Q: The target is a bacterial GIY-YIG domain-containing protein: MTGFNYYVYILTNKRNTVLYIGITNNLSRRIEEHLLVSTNDFVRKYNLIKLIYVETFTDPLTAITREKEIKGWTRKKKEELINKTNPEWNDLIKSI

The starting binder is: MSNKKKKKKLKKIFPQPDFSEKEIKRSRKKLIKKAKKYKSQKEYVESLKKDYVFPKEVWDKIYVEAEEIFSGKGKYYYEDQ

Backbone model:
């Protein structure tokens, strides 16, 4: 491929009590890493294996800026974003 | 039917928020404002390396885009016309 897509994504645990915001240029590989053996201590600690939100970008700096913006939000605002496209908080892993 | 076909079908219906061009432009304006607080594109990119790990190819693209931002050129500025 001549270019990359960039993904800002949100993981949660089974009970929907902890949120993790991440960024990657290879979403399928990053999710597989989280499921098998996470190198991210936070993701491992809270067993964040459910993918509930994804945004796709064609440029890395816009994706980075968006990821930083979402990380700074309150939980309520993060939930409002998730609820716009995934109000039932279904696991999206089957979609990738 | 195999699980492979089911995965292919579900992969196509991946939910994506409907980002308007207005929201993308807003994010890019925030990006420019934050980046220009640094003395140079080099210092800006070095600050990102503290928080992010990417392959070399991605860093190469980031360097090019940062240069565009600091020179006042490229996609971050022409979308205001």
């Amino acid at each position: 491929m001549t270019g990359f897509n960039y993904y800002v994504y949100i993981l949660t645990n089974k009970r929907n009590t902890v949120l993790y915001i991440g960024i990657t240029n290879n979403l399928s590989r990053r999710i597989e890493e989280h499921l098998l053996v996470s190198t991210n201590d936070f993701v491992r600690k809270y067993n964040l294996i459910k993918l509930i939100y994804v945004e796709t970008f064609t440029d890395p700096l816009t994706a980075i800026t968006r990821e930083k913006e979402i990380k700074g939000w309150t939980r309520k605002k993060k939930e409002e974003l998730i609820n716009k496209t995934n109000p039932e908080w279904n696991d999206l892993i089957k979609s990738i | 039917m195999s699980n492979k076909k089911k995965k292919k079908k579900l992969k196509k219906i991946f939910p994506q928020p409907d980002f308007s061009e207005k929201e993308i432009k807003r994010s890019r304006k925030k990006l420019i404002k934050k980046a220009k607080k640094y003395k140079s594109q080099k210092e800006y990119v070095e600050s990102l390396k503290k928080d992010y790990v990417f392959p070399k190819e991605v860093w190469d693209k980031i360097y090019v885009e940062a240069e565009e931002i600091f020179s006042g050129k490229g996609k971050y500025y022409y979308e205001d016309q």

A: Every structure and binding verdict here comes from computation, not measurement.

Q: How is binding affected by K7E+F14T+F54D?

A: Very negatively, in the prediction. Binder F14 rested on target L92 and F54 on target I23 and I64, while K7 had no steady partner. The variant cannot be placed reliably. Losing both aromatic rings probably hurts, but the swaps can't be separated.

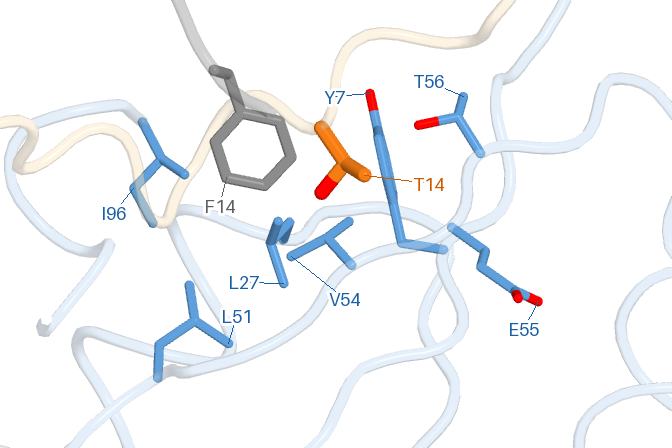
F14T laid onto the earlier pose near target V54, T56 and I96, with the old side chain gray, the new one orange and target residues blue. Dashes in these pictures mark polar contacts in a single prediction; the description keeps to bonds found in a majority of the models.

Q: Is I62L a favourable change?

A: No, it is predicted to be unfavourable. In the binder's fourth helix, leucine keeps isoleucine's contacts with target P60 and L61 and adds I64, so the contacts don't explain the drop.

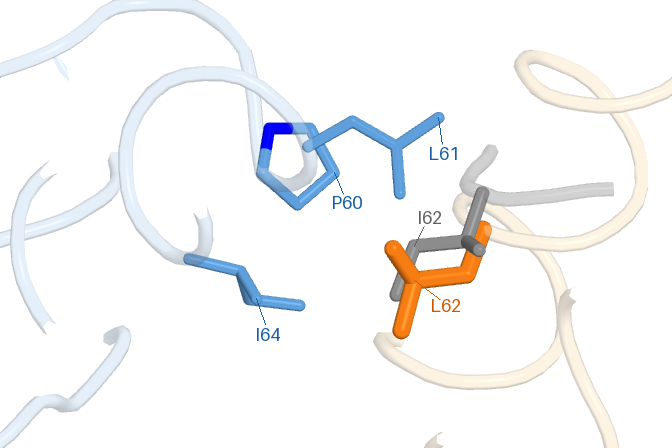
I62L beside target P60, L61 and I64.

Q: Does binding survive F19W intact?

A: Yes, predicted binding is about the same. This loop position trades target E55 for R66, perhaps an even exchange. The starting design remains the incumbent.

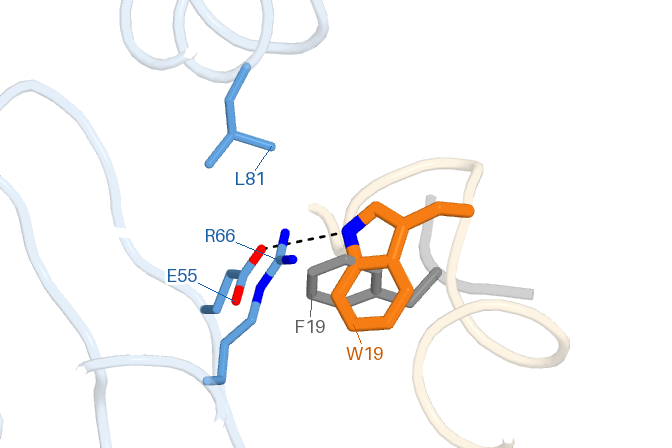
F19W near target E55 and R66, with the old binder laid onto the new pose.

Q: Does K11Q+L31Y+Y44L improve binding, or is it a liability?

A: It's a large predicted liability. Binder position 11 has no steady contact either way, and Y31 touches target L61 and T65 as leucine did. However, L44 loses tyrosine's contact with target L61, and binder K30 loses its salt bridge to E69. Poorer coverage of L61 may contribute.

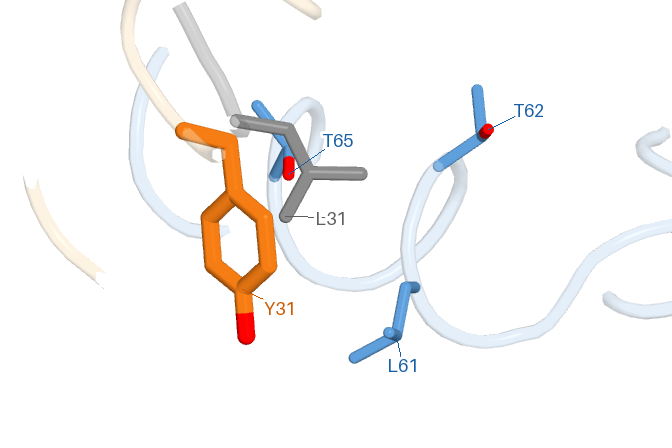
L31Y beside target L61, T62 and T65.

Q: L31I would impair recognition of the target. True?

A: Not true; predicted recognition improves, and this becomes the incumbent. In the binder's second helix, isoleucine keeps target L61 and T65 and adds T62, suggesting that its branching fits this helical face better. The gain comes although binder R28 loses its bonds to target D59 and T62, and K30 its bridge to E69.

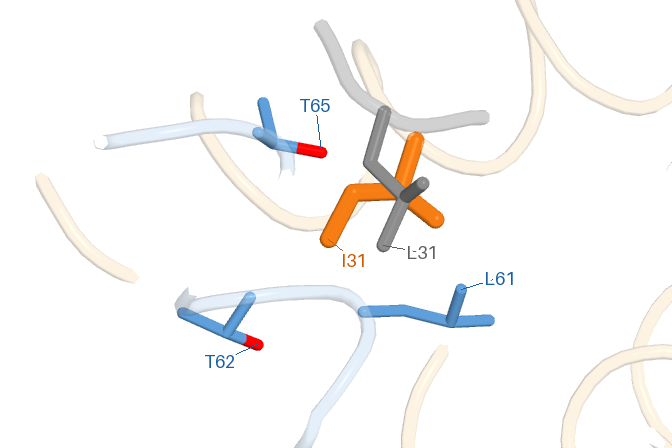
L31I against target L61, T62 and T65.

Q: Does L10K+F19L+V58I bind better or worse than the incumbent?

A: Worse, by prediction. Binder F19 now lies against target F57 and R66, which the smaller leucine only grazes, a possible cause. I58 adds target F4 to valine's Y6 and N25, and position 10 has no lasting contact before or after.

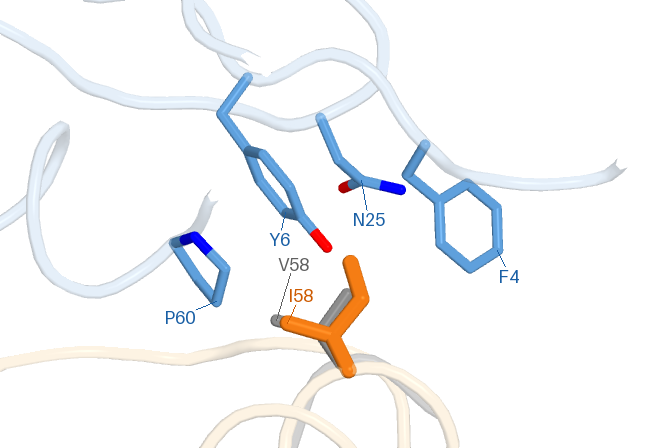
V58I near target F4, Y6 and N25.

Q: What does D51E+K61Y+E65Q do to binding?

A: It helps in the model, and all three swaps carry forward. Binder D51 hardly reached target K68, whereas the longer glutamate forms a salt bridge. Y61 gives up lysine's hydrogen bond to the target's T58 backbone, but keeps P60 and spreads over M1 and T2. Q65 removes a negative charge beside target D59, probably easing repulsion. No swap can claim the gain alone.

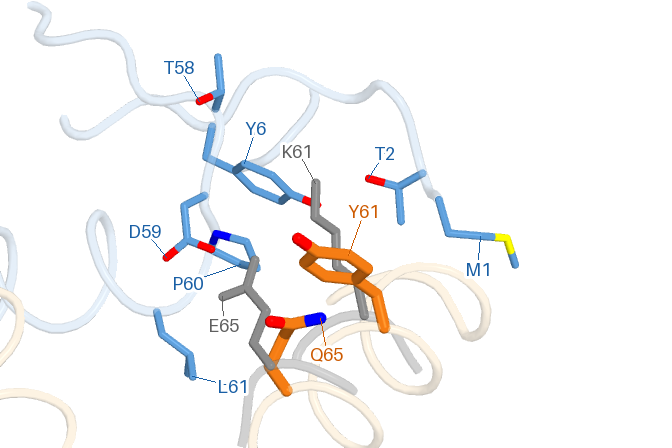
K61Y+E65Q near target M1, T2, D59 and P60.

Q: Would you call Y52K favourable?

A: No, the prediction is strongly unfavourable. Binder Y52 sits in a loop against target I23, I64, E67 and K68, hydrogen-bonding to E67. With lysine, no dependable binding position emerges. A flexible, charged chain presumably cannot replace a ring that covers nonpolar surface while offering a hydroxyl.

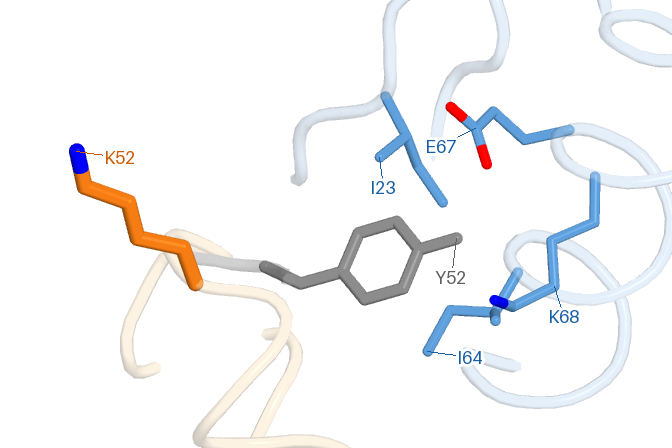
Y52K laid onto the earlier pose beside target I23, I64, E67 and K68.

Q: Does binding hold up under F14L+S27A?

A: Yes, it is predicted to stay level, and the incumbent stands. L14 loses phenylalanine's contacts with target V54 and I96, and A27 loses serine's faint touch on T62. These contacts seem dispensable here.

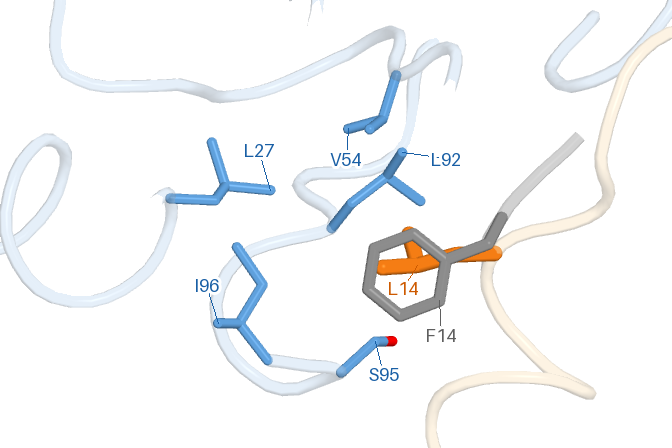
F14L near target V54, L92 and I96.

Q: Is I31T an improvement or a liability?

A: A major liability, as modelled. Threonine still touches target L61 and hydrogen-bonds to T65, but loses isoleucine's packing against T62 and T65. Binder K30 regains its bridge to target E69, yet polar bonds apparently cannot replace the nonpolar fit.

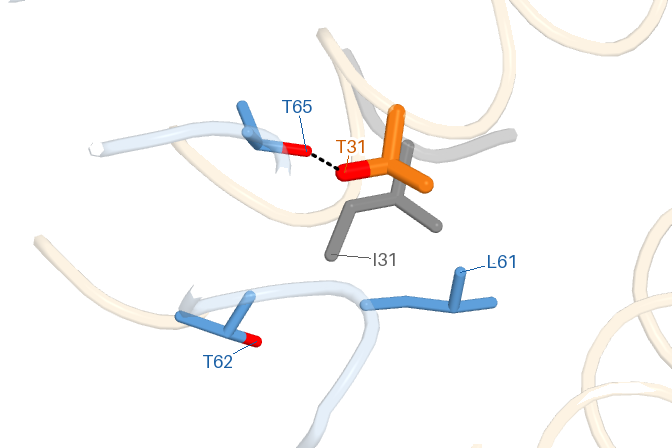
I31T beside target L61, T62 and T65.

Q: F19I+Y76M would impair recognition. Is that so?

A: Yes, predicted recognition falls sharply. Binder I19 retains phenylalanine's partners, target F57 and R66. M76 loses tyrosine's hydrogen bond to target D59 and its packing on D59 and L61. That makes Y76M the likelier culprit, though it isn't tested alone.

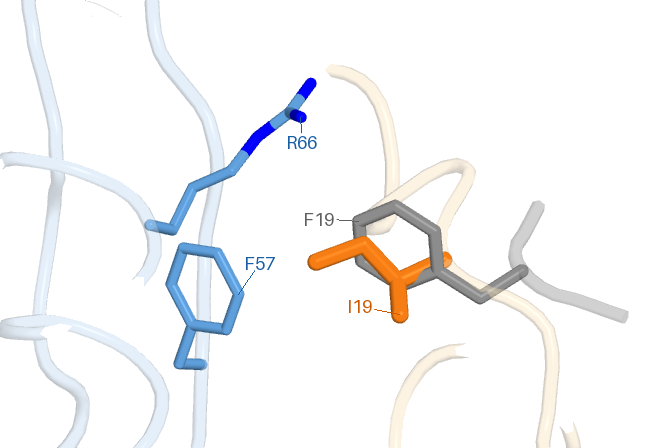
F19I beside target F57 and R66.

Q: How does Q16A+F19W compare with the incumbent?

A: Predicted binding is better, and both swaps are kept. Binder Q16 leaned on target T56, whereas A16 makes a backbone-to-backbone hydrogen bond with it. W19 keeps target R66 and trades F57 for T62, while binder K7 and K11 gain target N5 and T56, respectively. F19W alone was neutral earlier, so the gain may reflect alanine, the pairing or the changed background.

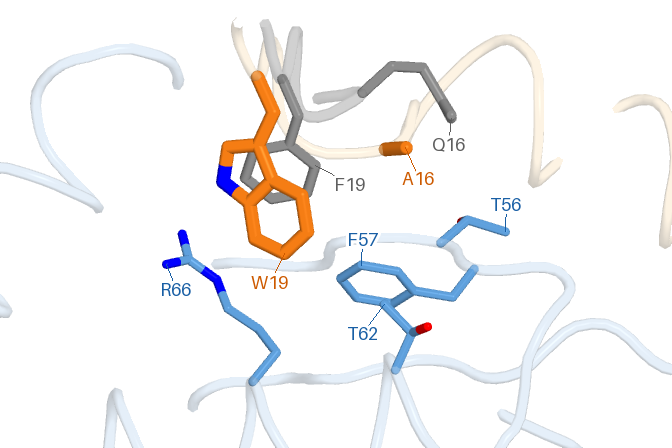
Q16A+F19W near target T56, F57, T62 and R66.

Q: How is binding affected by Y61R+I62L+K75R?

A: Negatively, the model says. Binder R61 hydrogen-bonds to the target's T58 backbone, as lysine once did, but loses tyrosine's reach to M1 and T2. R75 keeps the salt bridge to target D59 without lysine's packing. L62 again adds target I64, and since it hurt alone, it may contribute here.

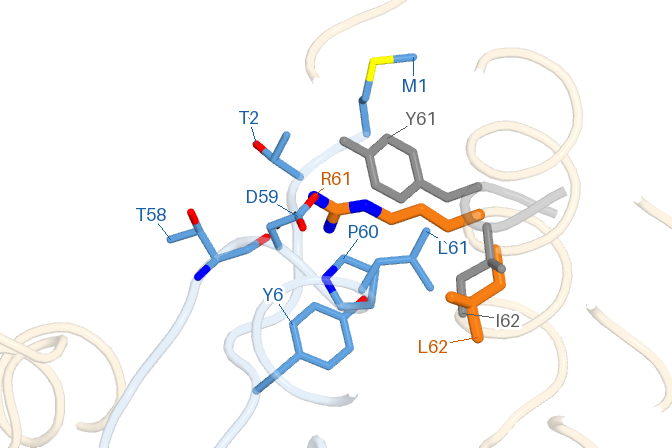
Y61R+I62L near target M1, T2, T58 and P60.

Q: Could you say whether I13K+K34M is favourable?

A: It is neutral in the prediction and isn't adopted. Binder K13 settles against target S95 and M34 against K68, where the old residues only brushed them. Closer contact at these spots apparently adds little.

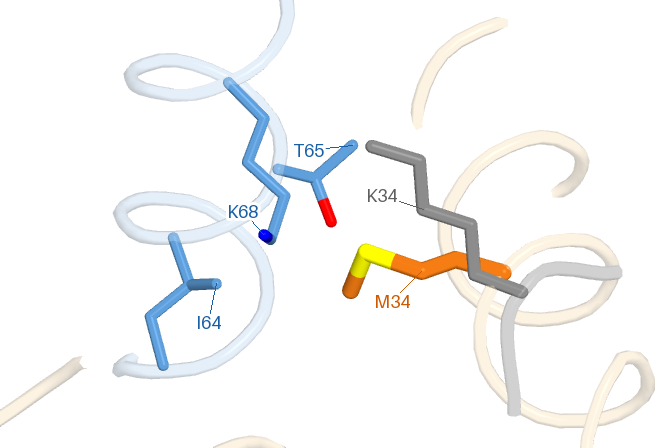
K34M near target I64, T65 and K68.

Q: Does binding survive P15S+V58I+Y76Q intact?

A: No, it is expected to weaken. Binder S15 loses proline's backbone hydrogen bond with target T56, and Q76 loses tyrosine's hold on D59 and L61. I58 keeps target F4 and Y6 but exchanges T2 for N25. Either lost hydrogen bond could matter.

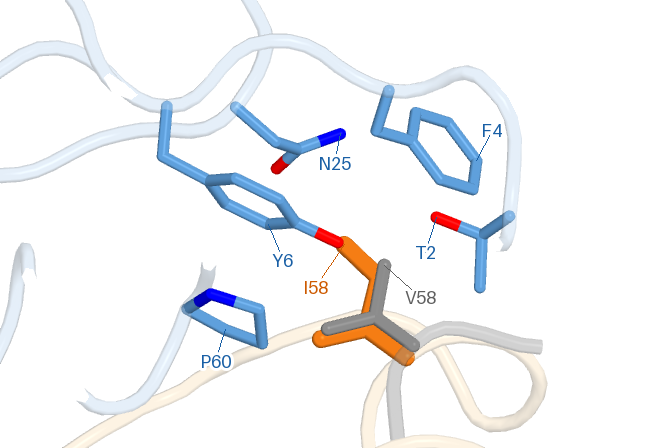
V58I near target T2, F4, Y6 and N25.

Q: Does K7R+I13K+Y38H help, or is it a liability?

A: Neither; predicted binding hardly changes, so the incumbent stays. Binder R7 rests on target F4 in place of lysine's hydrogen bonds to G3 and N5, suggesting those bonds aren't essential. Position 13 only skims target S95 with either residue, and position 38 has no stable contact.

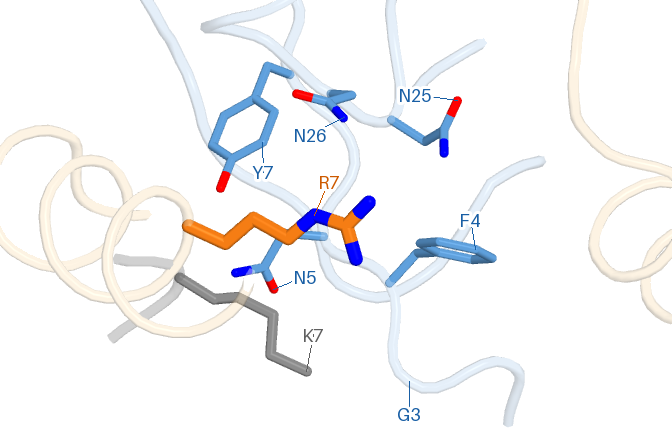
K7R near target G3, F4 and N5.

Q: Which design is best overall?

A: The one from round 12, carrying Q16A+F19W+L31I+D51E+K61Y+E65Q, with a confidently modelled interface and far better predicted binding than the start: MSNKKKKKKLKKIFPAPDWSEKEIKRSRKKIIKKAKKYKSQKEYVESLKKEYVFPKEVWDYIYVQAEEIFSGKGKYYYEDQ

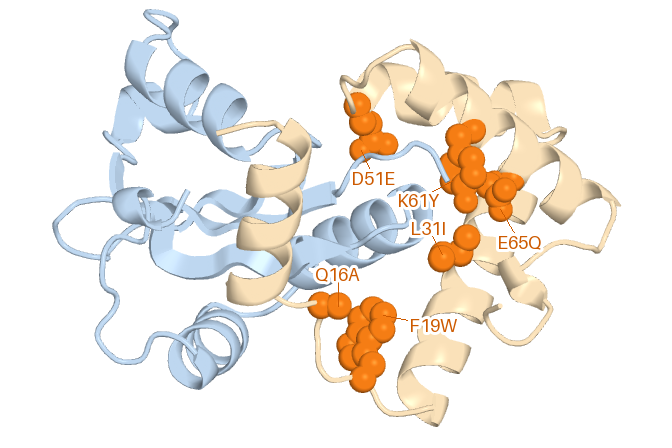
The final complex, with the target pale blue, the binder pale orange and side chains that differ from the start as orange spheres.

Q: What does this target want from a binder?

A: The predictions favour nonpolar coverage of the target helix running from P60 to K68. Single swaps give the clearest evidence: binder position 31 prefers isoleucine against target L61, T62 and T65, position 52 tyrosine by I64 and E67, and position 62 isoleucine by P60 and L61.

Combined swaps suggest, less firmly, keeping aromatic rings at binder 44, 54, 61 and 76, glutamate at 51 opposite target K68, and an uncharged residue at 65 near D59. They also favour a binder loop with P15 and A16 bonding through its backbone to target T56, and a large ring at 19 against R66.

The predictions argue against threonine at binder 31, lysine at 52 and leucine at 62, and probably against replacing Y76. Extra contacts or salt bridges alone don't guarantee better predicted binding.